# Side-chain replacements in a minibinder against a Streptomyces oxidase-family protein

The target, a pyridoxamine 5'-phosphate oxidase family protein from an unclassified Streptomyces: MPTDDDRALQLLTSVPFGRVTTSMRAMPFVAPARHFVGADSVVLRMHKGLGYHRACGGSVVTYSADNFGSGERNLWSVQCTGTAQLTAPTPRETALFEAEPQPLQVDSEPFEPVYLRLVPQFVIVHTLDYAVERQVRHAASTII

The starting binder, 64 residues long: GVFEIYEKAAEKVIESGDEEEMEDLLLILNRATQYYNYEIGDKELAQKIANLWLRVRRKLLASR

The target site spans a helix (D6 to S14), the loop after it (V15, P16), a strand and loop (R34 to D40), and another helix (R92, E93, L96). The binder meets it with helices 2 and 3.

Every structure and outcome here is computed, not observed in a laboratory. Each design is compared with the parent sequence, meaning the best so far.

## Q34G/Y38K/A50I/N51R

On helix 2, binder Q34 hydrogen-bonds to target R34 and the V15 backbone, and Y38 rests on target P16. On helix 3, A50 and N51 contact target Q10.

These replacements leave the predicted hold on the target much looser. I50 still meets target Q10, but the hydrogen bonds at these positions vanish, a plausible shared cause.

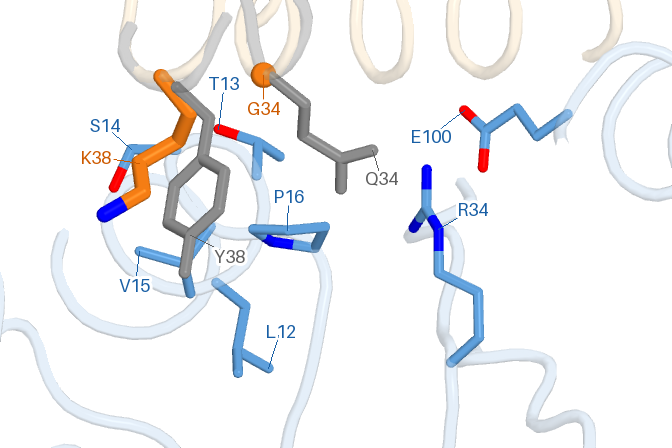
Q34G and Y38K near target V15, P16 and R34, with old side chains gray, new ones orange and target residues blue. Dashes in these pictures mark polar contacts in a single prediction; the discussion ignores those that don't recur across predictions.

## E23A/R31Y/N37L/K43N

Binder E23 has no lasting contact, R31 lies against target F36 and L96, N37 bonds to the target's S14 backbone, and K43 pairs with target E72.

When this set enters the parent sequence, predicted binding weakens. Y31 additionally reaches target A99, but that probably cannot repay the lost hydrogen bond and salt bridge.

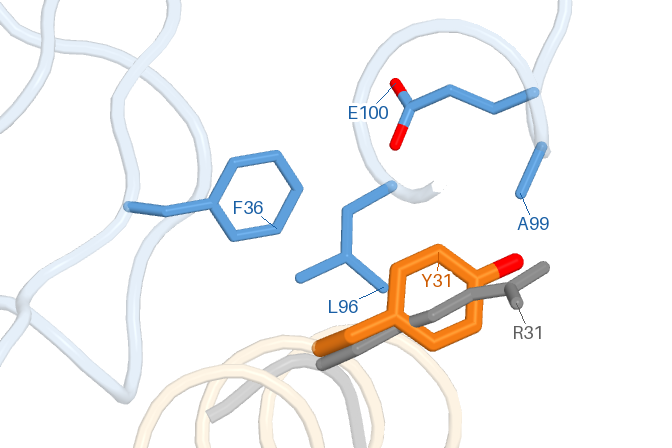
R31Y beside target F36, L96 and A99.

## N30M

Binder N30, in helix 2, hydrogen-bonds to the backbone of target T13 and V37 and touches F36.

According to the model, N30M greatly decreases binding. Methionine keeps the packing and adds target H35, but both hydrogen bonds go. This spot seems to need a polar partner for the target backbone.

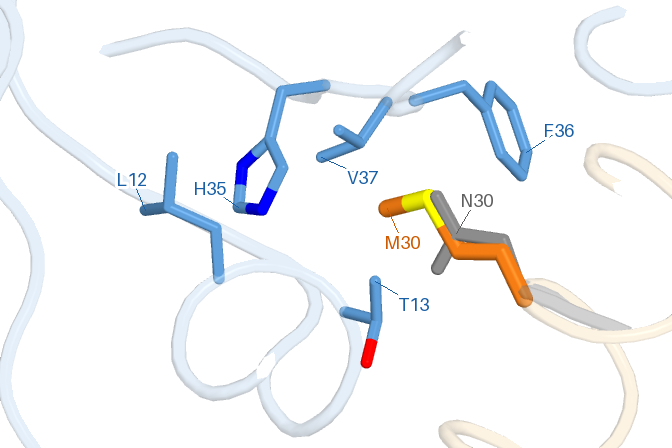
N30M among target T13, H35, F36 and V37.

## D24E/T33S/R58T/L61V

Binder D24 and R58 form salt bridges with target R92 and D6, respectively. T33 sits against target T13 and S14, and L61 grazes target A39.

Judged against the parent sequence, this variant's predicted hold is looser. E24 keeps its bridge, but T58 cannot, and S33 scarcely reaches the target. Either loss could contribute.

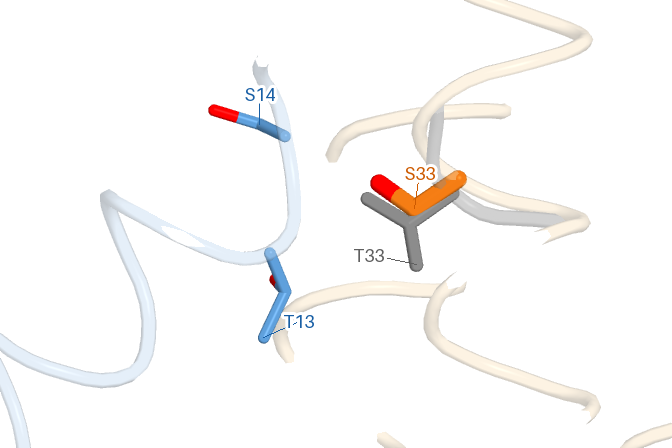
T33S next to target T13 and S14.

## A50S

Binder A50 touches target Q10 and hydrogen-bonds to it through the backbone.

A50S leaves the modelled hold tighter and joins the parent sequence. Serine's hydroxyl adds a hydrogen bond to target Q10 with little extra bulk. That likely explains the gain, which comes even though binder R57 loses its bridge to target D6.

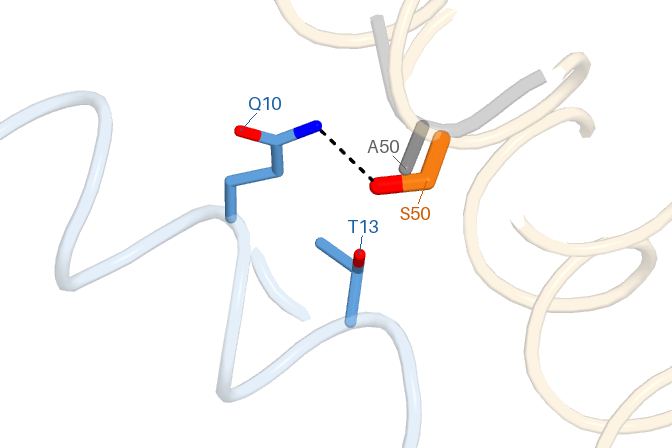
A50S beside target Q10 and T13.

## N30Q/Y38R/S50L/W53F

Binder N30 bonds to the target backbone, Y38 meets target P16, and S50 bonds to target Q10. W53, on helix 3, lies across target L9, Q10, T13 and V37.

With these replacements, predicted binding is greatly weakened. The model finds no reliable placement for the binder, so new contacts cannot be read or blame assigned.

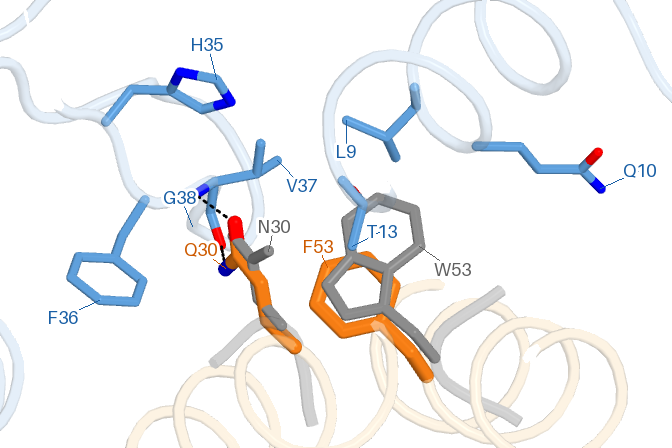
N30Q and W53F with target L9, Q10, T13 and V37.

## D24E/Q47L/N51R/R58E

Binder D24 pairs with target R92, and R58 with target D6. Q47 brushes target Q10, to which N51 hydrogen-bonds.

In the model, this combination decreases binding. E24 retains its pairing, but R51 loses the hydrogen bond, and E58 puts a negative charge near target D6. Repulsion may be part of the cost.

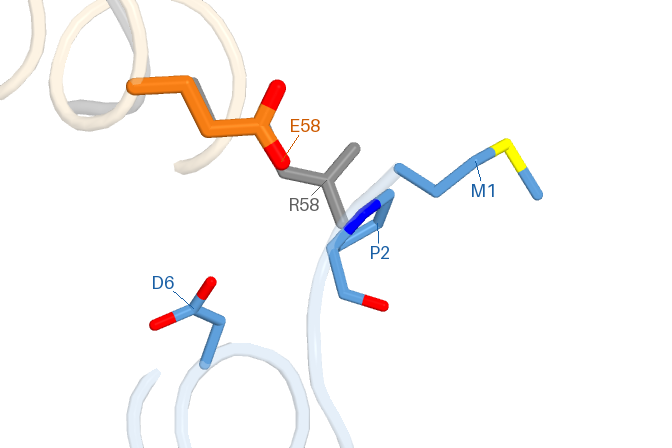
R58E near target M1, P2 and D6.

## L27E

Binder L27, in helix 2, nestles against target R92 and L96.

The L27E variant's computed hold is looser than that of the parent sequence. Glutamate keeps both contacts and gains a salt bridge with target R92. Stripping water from a carboxylate in this partly nonpolar patch probably costs more than the bridge returns.

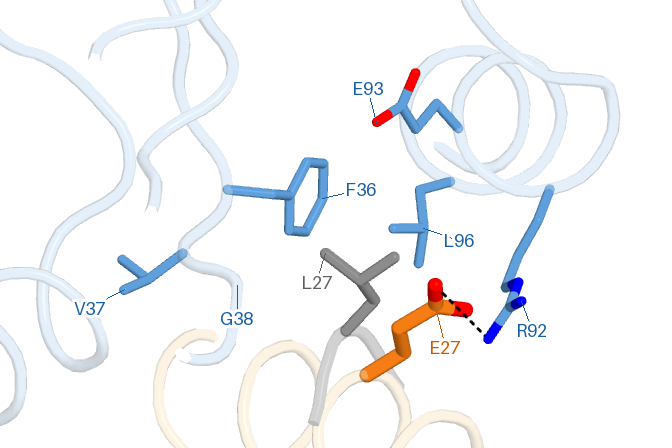
L27E among target F36, R92 and L96.

## L27F/R58V/L61I/R64E

Binder L27 contacts target R92 and L96, and L61 skims target A39. R58 and the terminal R64 pair with target D6 and D40, respectively.

The replacements leave the predicted hold far looser. F27 touches more of the target, but both salt bridges disappear and E64 faces target D40 with like charge. The electrostatic losses may outweigh any added packing.

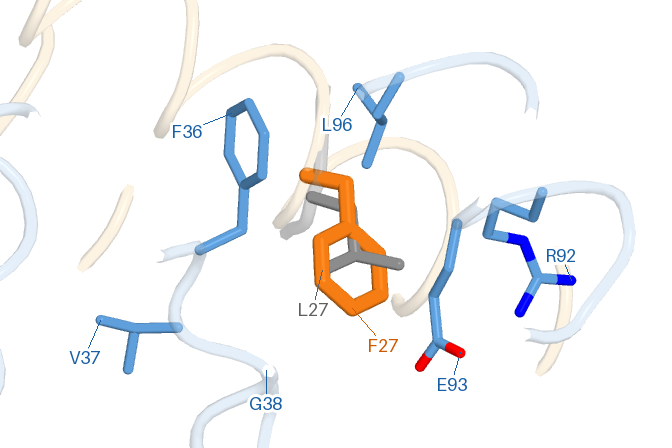
L27F among target F36, G38, R92, E93 and L96.

## I28Q/K43H/W53Y/R64Y

Binder I28 leans on target R92, K43 on target E72, and W53 on target L9, Q10, T13 and V37. R64 pairs with target D40.

Once these are introduced, modelled binding is much weaker. H43 keeps its contact, and Y53 bonds to the target's G38 backbone but gives up L9 and Q10. The packing at position 28 and the bridge at 64 also go, so several losses probably add up.

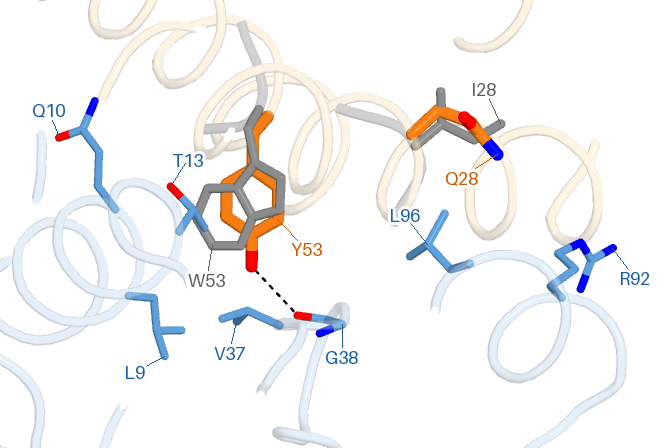
W53Y and I28Q with target L9, Q10, G38 and R92.

## N30T/Q34F/Y38W/S50E

Binder N30 and Q34 hydrogen-bond to the target backbone, Y38 covers target P16, and S50 bonds to target Q10.

According to the model, this set sharply decreases binding. No trustworthy bound arrangement emerges. Altering several hydrogen-bonding residues together may be too disruptive, though there are no contacts to confirm it.

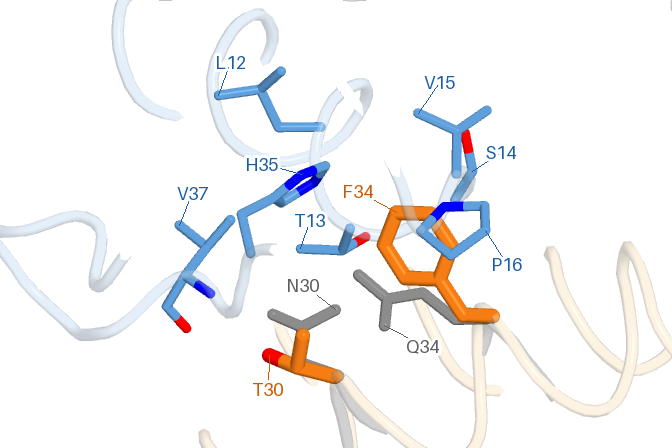
Q34F and N30T laid onto the parent sequence's pose, near target T13, V15, H35 and V37.

## Y38E

Binder Y38 touches only target P16.

Against the parent sequence, the Y38E variant's predicted hold is firmer, and it is carried forward. Glutamate still rests on target P16, so the aromatic ring appears dispensable. Binder R57 regains its bridge to target D6, but the local contacts do not explain the improvement.

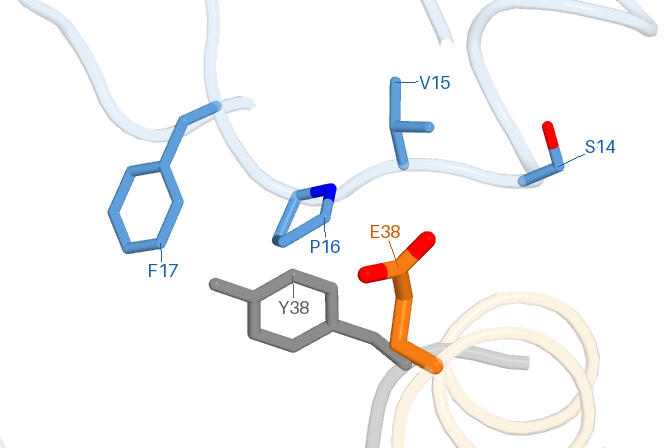
Y38E beside target S14, V15 and P16.

## N30Q

Binder N30 still bonds to the backbone of target T13 and V37.

N30Q leaves the computed hold looser. Glutamine keeps the bond to target V37 but loses the one to T13, and binder T33 loses its packing there too. The amide is the same, so the extra length is the likely problem.

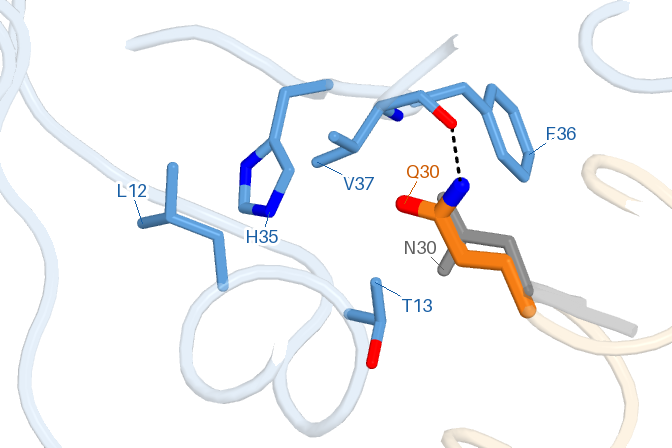
N30Q among target T13, F36 and V37.

## N51D

Binder N51 hydrogen-bonds to target Q10.

When N51D is introduced, predicted binding is essentially unchanged, and the parent sequence keeps asparagine. Aspartate is similar in size and preserves the bond, which probably makes the two interchangeable.

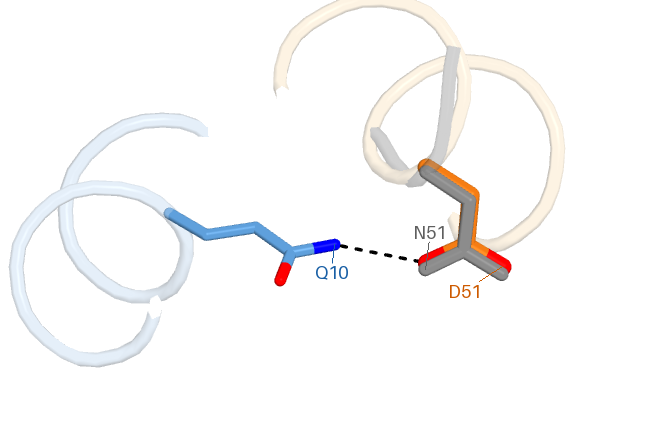
N51D next to target Q10.

## I28P/Q34L/E38D/R58N

Binder I28 contacts target R92, and Q34 bonds to target R34 and the V15 backbone. E38 meets target P16, and R58 pairs with target D6.

The model predicts a large decrease in binding. L34 packs without hydrogen bonding, D38 and N58 hardly reach their partners, and P28 loses contact. Proline may also distort helix 2.

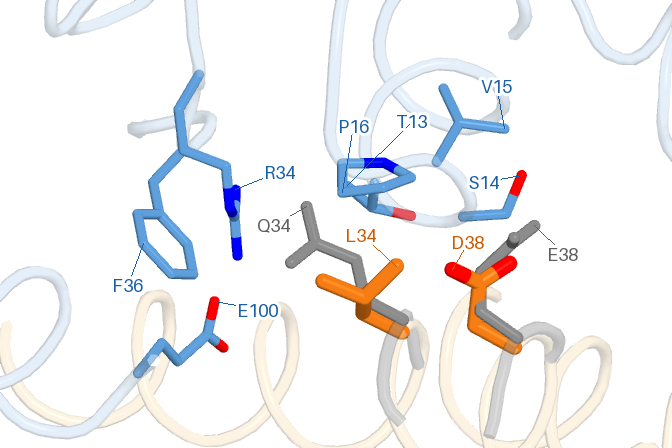
Q34L and E38D near target V15, P16 and R34.

## L61K

Binder L61, late in helix 3, only grazes target A39 and D40.

This variant's predicted hold is neither firmer nor looser, so leucine stays. Lysine forms a salt bridge with target D40, but such a pair at the rim, probably exposed to water, may be worth little.

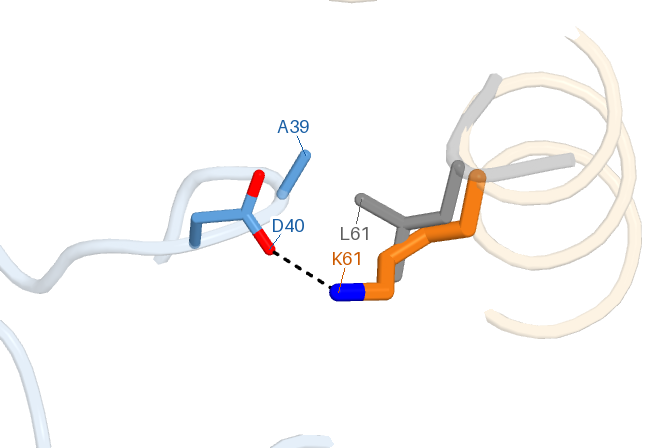
L61K beside target A39 and D40.

## L26A/N30S/R31G/L60Y

Binder L26 touches target A39, which L60 just skims. N30 bonds to the backbone of target T13 and V37, while R31 lies on target F36 and L96 and pairs with E100.

Together these leave the predicted hold tighter, and all are kept. S30 retains the bond to target V37, A26 meets target G38 and A39, and Y60 covers target A39 and D40. G31 makes little contact, while binder L27 now reaches target F36 and G38. Smaller side chains may let helix 2 settle closer, but no single replacement can be credited.

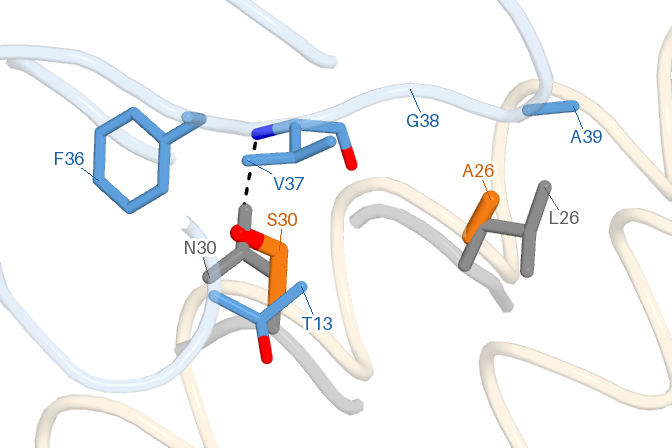
N30S and L26A along target T13, V37, G38 and A39.

## What this target wants from a binder

The best design combines A50S, Y38E and L26A/N30S/R31G/L60Y, and its predicted binding is far better than at the start: GVFEIYEKAAEKVIESGDEEEMEDLALILSGATQYYNEEIGDKELAQKISNLWLRVRRKYLASR

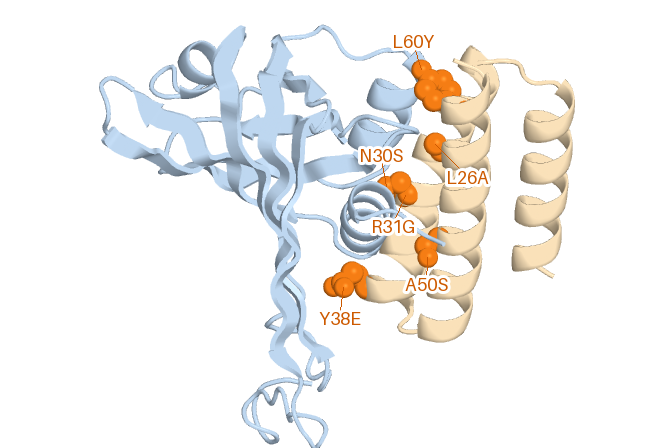
The final complex, with the target pale blue, the binder pale orange and side chains that differ from the start as orange spheres.

On helix 2, the predictions favor a short polar side chain at binder position 30, bonding to the target's V37 backbone. They prefer leucine to glutamate at 27, by target R92, and glutamate to tyrosine at 38, by target P16. Small residues at 26 and 31, with tyrosine at 60 on helix 3, are supported only as a group with S30.

On helix 3, they favor serine at 50 and either asparagine or aspartate at 51, facing target Q10. Binder Q34, with its backbone-directed hydrogen bonds, and W53, spanning target L9, Q10, T13 and V37, look worth keeping. So do the arginines facing target D6 and D40, although none of these was replaced alone.

The predictions disfavor long side chains at binder position 30 and, less certainly, acidic ones opposite target D6 or D40. An added salt bridge, as at 27 or 61, is no guarantee of better predicted binding.